Editing a minibinder against a HEPN domain-containing protein

The starting design is a minibinder of 82 residues: SSNSVSFSSPAGRAARRVLLKALYLLESGDENATEESFERLERELEQAREEFDPEDPSNRAVFEHARAALEELRRRAAEARQ

Its target is a HEPN domain-containing protein, possibly a single domain of it: MKEAELLNERSKKFLKEAEDDIKKGFWDLAAFHLEQALQLKLKFLLAKKIGYFSKTHLLSELLREVKKVFPSLSKSLLKEKEKVEELELAYTGARYLPIKYSKEDVKKLLEFVKKAFREVEKHEG

Co-folded model of the target and the binder:
């Protein structure tokens, strides 16, 4: 429970960091922080509602876990599966992949993550 | 700057699928991350590239970056086996 609240606090902090990165024009760093924000937010939801989460850093695996408890949330987010894949590349692939994100990519990812935060908040209670 | 590669195009989505498969192989461990698995993914990437107009600079950039990324992932998988 305390652990879940720390995850939520960190997730919100990463979202604010991504918004600041965007203001500074750091597109790749923004995408990285957006992935961290969503990853931690999903882990927070799982920790709060069922008491555990997988240690995976793959968003697709986390969304499969979310589907078991909150199938409508998982379906809503996976309607934009391409955004999930872009976020996975921004974090998990950053160690290996010379991929750069544009301002337009990052703006779309920000909108997606903000929507995801609102959808998660509907299920926190 | 603006020398970034967008993966939202049809070419970008095709290349991204191959790269995600390669990343998943590397993350899943030694038994699945074989030279044969990466050789298959390299063929898959080349087949995907052939379906797109090479005279479009964004298609070229996407597949050039994807090929380099796949080579790096293959090298990392080989190192992990040693």
């Amino acid at each position: 429970m305390k652990e879940a609240e720390l995850l939520n606090e960190r997730s919100k902090k990463f979202l604010k960091e991504a918004e600041d990165d965007i203001k500074k024009g750091f597109w790749d760093l923004a995408a990285f922080h957006l992935e961290q924000a969503l990853q931690l937010k999903l882990k927070f939801l799982l920790a709060k509602k069922i008491g555990y989460f997988s240690k995976t850093h793959l968003l697709s695996e986390l969304l499969r876990e979310v589907k078991k408890v909150f199938p409508s949330l998982s379906k809503s987010l996976l309607k934009e599966k391409e955004k999930v894949e872009e976020l996975e590349l921004a974090y998990t692939g950053a160690r290996y992949l010379p991929i750069k994100y544009s301002k337009e990519d990052v703006k779309k990812l920000l909108e997606f993550v903000k929507k995801a935060f609102r959808e998660v908040e509907k299920h926190e209670g | 700057s603006s020398n970034s590669v967008s993966f939202s195009s049809p070419a970008g989505r095709a290349a991204r699928r191959v790269l995600l498969k390669a990343l998943y192989l590397l993350e899943s461990g030694d038994e699945n991350a074989t030279e044969e698995s990466f050789e298959r993914l390299e063929r898959e990437l080349e087949q995907a590239r052939e379906e797109f107009d090479p005279e479009d600079p964004s298609n070229r950039a996407v597949f050039e970056h994807a090929r380099a990324a796949l080579e790096e992932l293959r090298r990392r998988a080989a190192e992990a086996r040693q």

All structures and effects on binding here are computed, so they are plausible guesses rather than measurements.

The binder sits on the target with helices 1 and 3 and its N-terminal loop. On helix 1, R13 and R16 form salt bridges with an acidic patch of target E82, E85 and E86. Further along, binder L20, L23, Y24, L26 and E27 cover a surface that includes target L58, L89, T92 and Y96. Helix 3 brings A69, L73 and R76 to target Y96 and L97, while the loop rests S4 on target K100 and F7 on target I99.

The first step is A69R, in helix 3, and the predicted interaction with the target suffers. The alanine lies against target L97, whereas the arginine variant cannot be placed reliably. A long, charged side chain probably fits poorly where a methyl group meets a leucine. The starting design remains the running best.

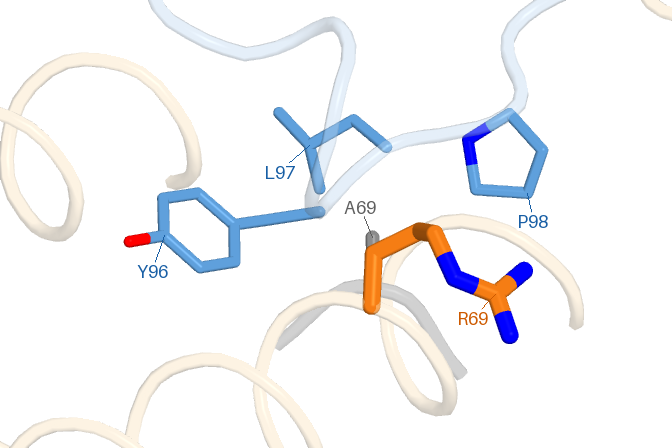
A69R near target Y96, L97 and P98, with the old side chain gray, the new one orange and target residues blue. Each close-up shows one of several predicted models, with close polar atoms joined by dashes; some don't hold up in repeat predictions, and the text doesn't count them.

With the running best as the baseline, L23N and H65Q together raise predicted affinity. In helix 1, L23 lies over target T92, G93 and Y96; N23 instead touches target L89 and hydrogen bonds to T92, whose hydroxyl is a natural partner for an amide. In helix 3, H65 only grazes target P98, and Q65 grazes P98 through K100. Binder E27 also gains a hydrogen bond to target T92. These bonds may explain the gain, though neither edit is tested alone. Both are carried forward.

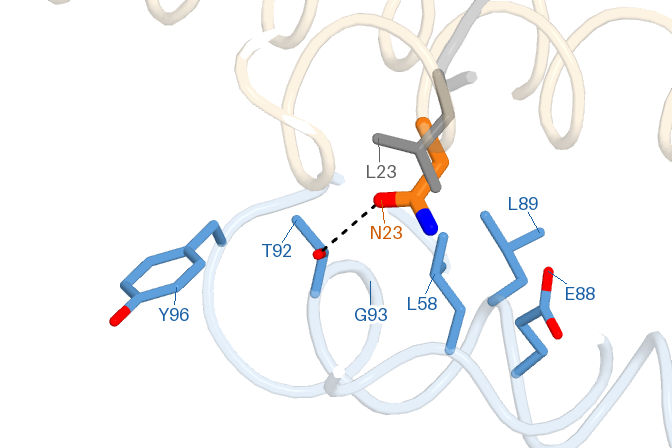
L23N among target L89, T92, G93 and Y96.

Due to S4T, in the loop, the modelled interaction is undermined. S4 now rests on target S102, but with threonine no dependable binding arrangement emerges. Branching next to the backbone may disturb the loop's shape. The edit is dropped.

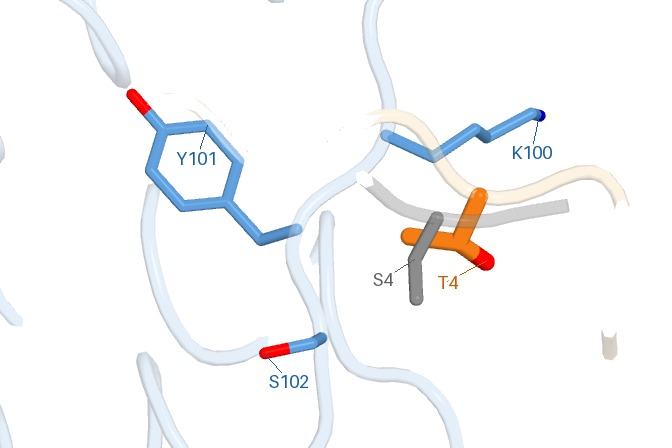
S4T beside target K100, Y101 and S102.

Next, Q65Y in helix 3 weakens predicted affinity. The glutamine only brushes target P98, I99 and K100, and the tyrosine variant has no clear placement. Its ring may be too bulky beside this target loop, though no contacts confirm that. Q65 stays.

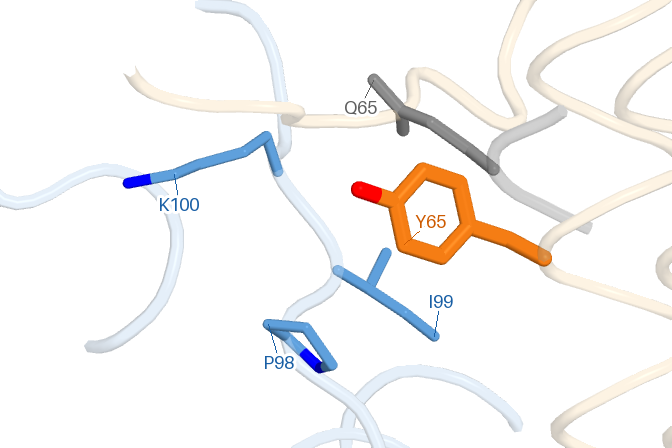
Q65Y beside target P98, I99 and K100.

With S4P, the predicted interaction benefits. Proline keeps the serine's contact with target S102 and adds K100, while binder F7 gains contacts with target E86, L89 and Y101. Proline restricts the backbone, so it may hold the loop in a useful shape that serine and threonine do not enforce. P4 joins the running best.

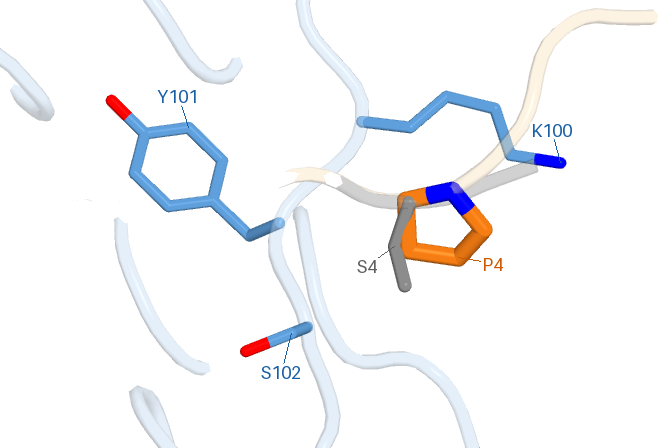
S4P beside target K100, Y101 and S102.

Against this baseline, S28T in helix 1 sharply lowers predicted affinity. S28 has no lasting contact with the target, yet the threonine variant cannot be docked with confidence. The contacts do not explain this result, and the serine is retained.

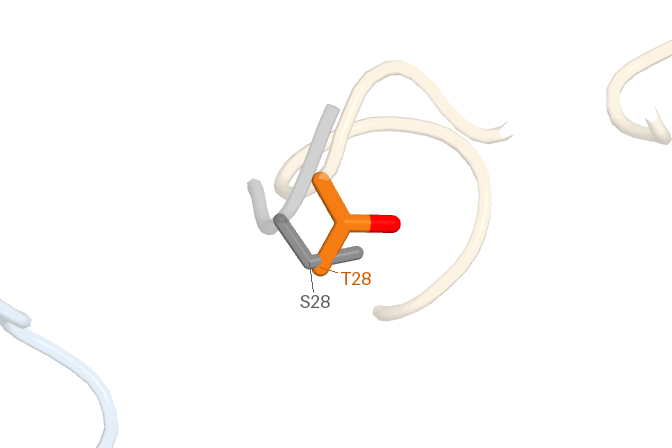
S28T, with no target residue close enough to be drawn.

Due to Y24R, in helix 1, the modelled interaction is greatly reinforced. Like the tyrosine, arginine lies against target L58, but it also forms a salt bridge with target E88. The likely advantage is that one side chain serves both neighbours, offering a hydrocarbon stem to the leucine and a positive tip to the glutamate. R24 is carried forward.

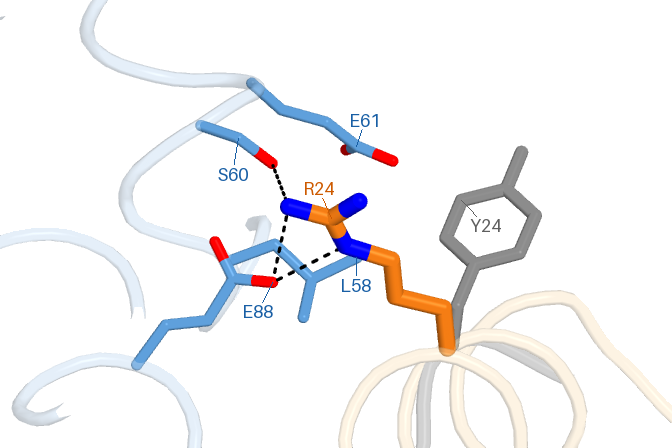
Y24R with target L58, S60, E61 and E88.

The pair N3L and A69S improves predicted affinity. Loop position 3 only skims target K100 with either side chain, and position 69 in helix 3 touches target L97 and I99 both before and after. The contacts offer no explanation, and the credit cannot be divided. Both edits enter the running best.

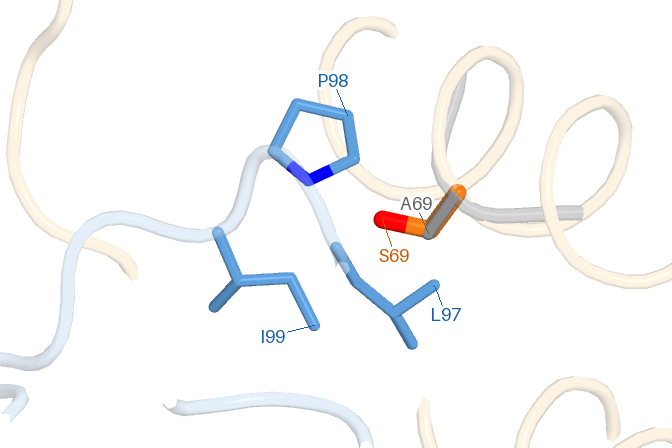
A69S beside target L97, P98 and I99.

With E27L and Q65R, the predicted interaction suffers badly. In helix 1, leucine keeps the glutamate's contacts with target L58 and Y91 but cannot hydrogen bond to T92. In helix 3, Q65 by now bonds to the backbone of target K100, and arginine bonds to that of P98 instead. Binder F7 also loses target E86 and Y101. Either edit could be responsible, and neither is kept.

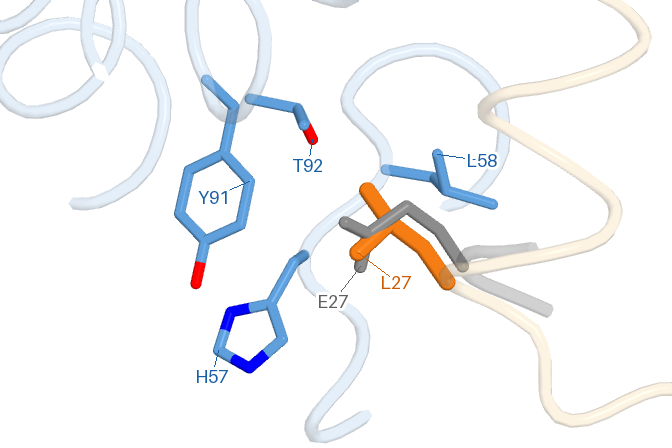
E27L among target H57, L58, Y91 and T92.

Relative to the running best, L19M in helix 1 with A68Y in helix 3 greatly lowers expected affinity. Methionine keeps target L89 and reaches I99, while tyrosine sits on target P98 as alanine does. However, binder F7 loses target E86 and Y101 and its backbone bond to D105. The added bulk may displace the binder's loop, and both edits are discarded.

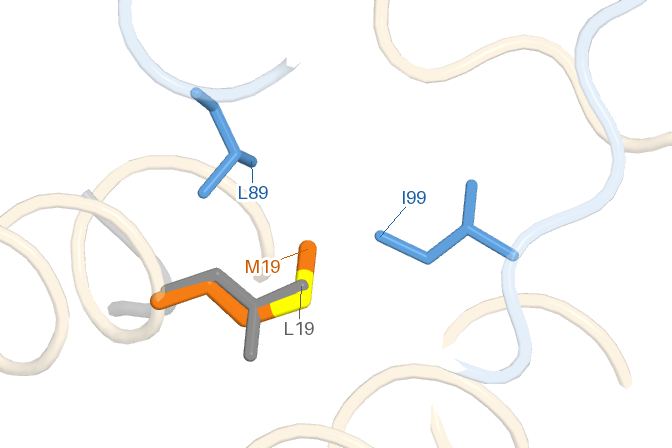
L19M with target L89 and I99.

Due to L20Y, in helix 1, the modelled interaction is severely undermined. Both side chains lie against target E85 and E88, and tyrosine even adds a hydrogen bond to E88. Meanwhile, binder R16 loses its packing against target E85. Perhaps the ring crowds the glutamates that the binder's arginines use, at a cost the new bond cannot repay. L20 stays.

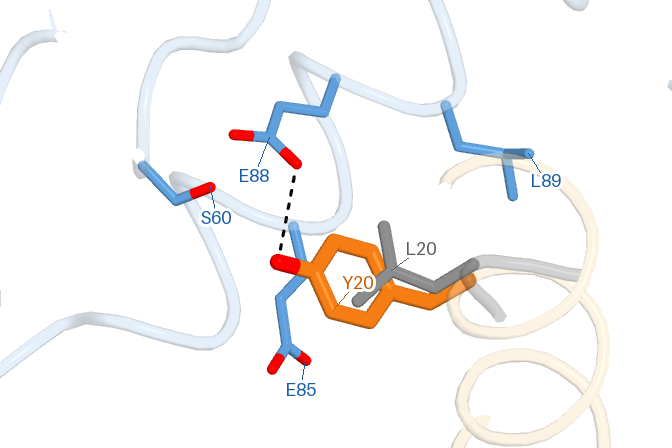
L20Y among target S60, E85, E88 and L89.

Combining R16Q with L20Y greatly weakens predicted affinity. In helix 1, R16 forms salt bridges with target E82, E85 and E86, whereas neutral glutamine hardly reaches E85, E86 and L89. Y20 keeps the leucine's contacts with target E85 and E88. Losing the charge pairs is plausibly costly, but L20Y alone already does great harm, so the share due to R16Q is unknown. Neither is adopted.

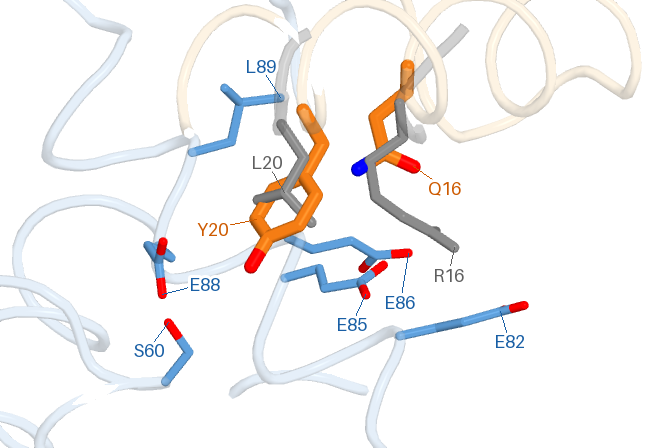
R16Q and L20Y with target E82, E85, E86, E88 and L89.

With V5Q, in the loop, the predicted interaction suffers heavily. The backbone of V5 hydrogen bonds to the backbone of target K100, while glutamine leaves only a glancing contact. Binder S2 and P4 lose their hold on that lysine too. Valine favors an extended backbone, which may keep this stretch aligned with the target. It is retained.

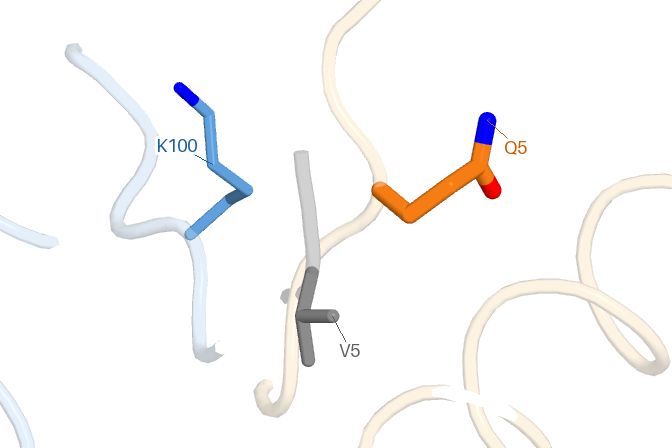
V5Q beside target K100.

Compared with the running best, N23S with L73N steeply lowers computed affinity. In helix 1, serine touches target T92 but lacks the asparagine's hydrogen bond to it and its contact with L89. In helix 3, position 73 trades hydrophobic packing against target L97 for a contact with Y96. The binder's loop also loses its bonds to target K100. Either edit could account for the decline, and both are dropped.

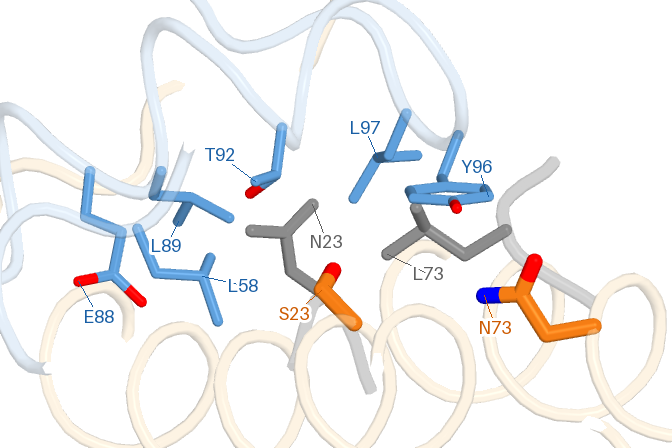
N23S and L73N with target L89, T92, Y96 and L97.

Due to F7W, in the loop, the modelled interaction is undermined. Tryptophan keeps target I99 and Y101 and the backbone bond to D105, but gives up E86, and binder R16 loses its packing against target E82. The larger ring seems to fit this site less well, so F7 stays.

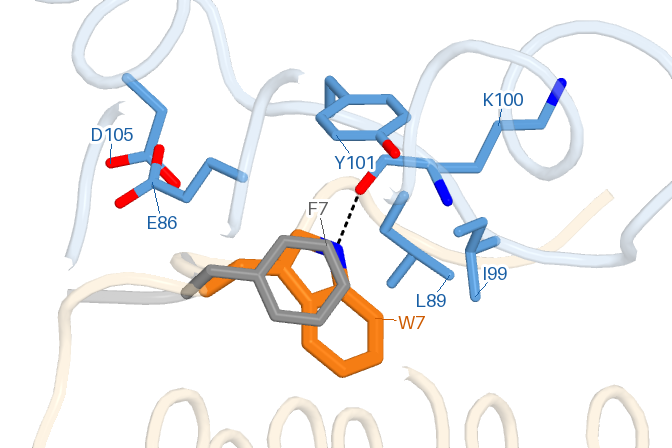
F7W among target E86, I99, Y101 and D105.

The step pairing F7Y with R24K strongly weakens predicted affinity, and the binder shifts on the target. Y7 touches target L89 and I99, losing E86, Y101 and the bond to D105. K24 still meets target L58, but it lacks the salt bridge to E88 and sits near the like charge of target R64. Positive charge alone may therefore be insufficient here, although the two edits cannot be separated. Neither is kept.

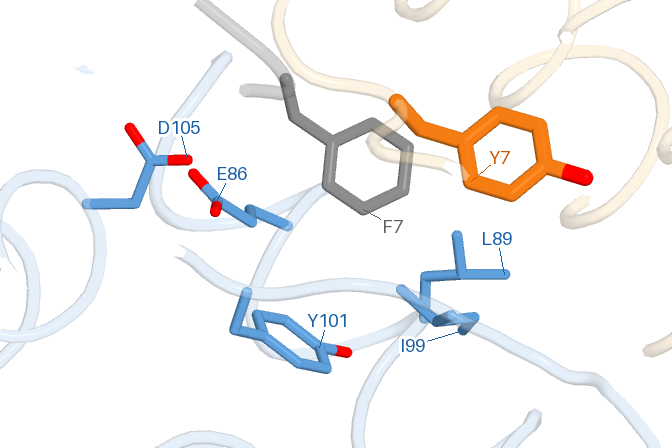
F7Y among target E86, L89, I99, Y101 and D105.

With A68V and S69E, in helix 3, the predicted interaction suffers greatly. A68 rests on target P98 and S69 on target L97 and I99, but the variant has no trustworthy placement. As with the earlier enlargements at these positions, lack of room is a reasonable guess. The running best is unchanged.

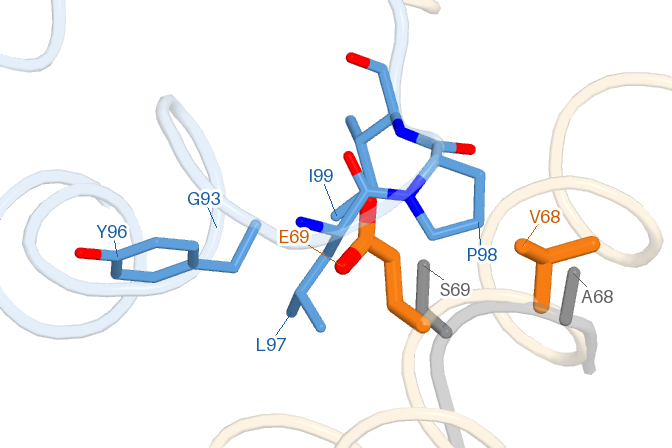
S69E and A68V laid onto the earlier design's pose, near target Y96, L97, P98 and I99.

The best design overall carries N3L, S4P, L23N, Y24R, H65Q and A69S. It has a confidently modelled interface and is predicted to bind far better than the start.

Its sequence is: SSLPVSFSSPAGRAARRVLLKANRLLESGDENATEESFERLERELEQAREEFDPEDPSNRAVFEQARASLEELRRRAAEARQ

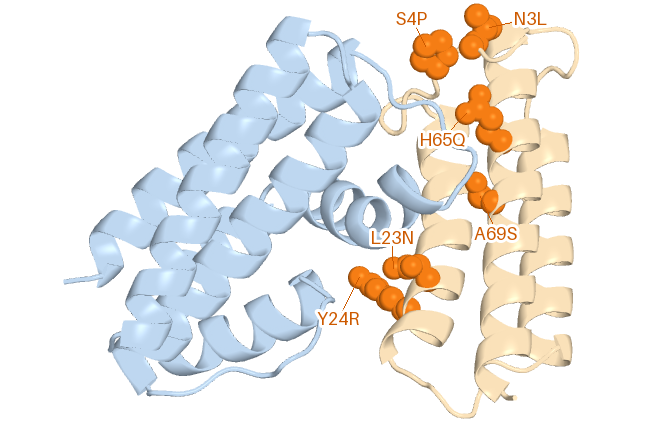
The whole final complex, with the target pale blue, the binder pale orange and side chains that differ from the start as orange spheres.

Along helix 1, the predictions favor arginines facing the target's glutamates. The clearest case is binder R24, which pairs with target E88 while covering L58. Binder R16 engages target E82, E85 and E86, and between the two arginines, position 20 does better with leucine than tyrosine. Binder N23 and E27 supply hydrogen bonds to target T92, though their value, like that of R16, is inferred from paired edits.

Along the target stretch from Y96 to D105, the predictions favor a closely fitted binder loop, with proline at 4, valine at 5 for backbone pairing with target K100, and phenylalanine at 7 against target I99 and Y101. On helix 3, they favor Q65 bonding to the target backbone, small residues at 68 and 69, and hydrophobic L73 on target L97, again mostly on evidence from paired edits. They disfavor extra bulk at these close contacts, threonine at binder positions 4 and 28, and edits that gain a local contact while loosening the loop.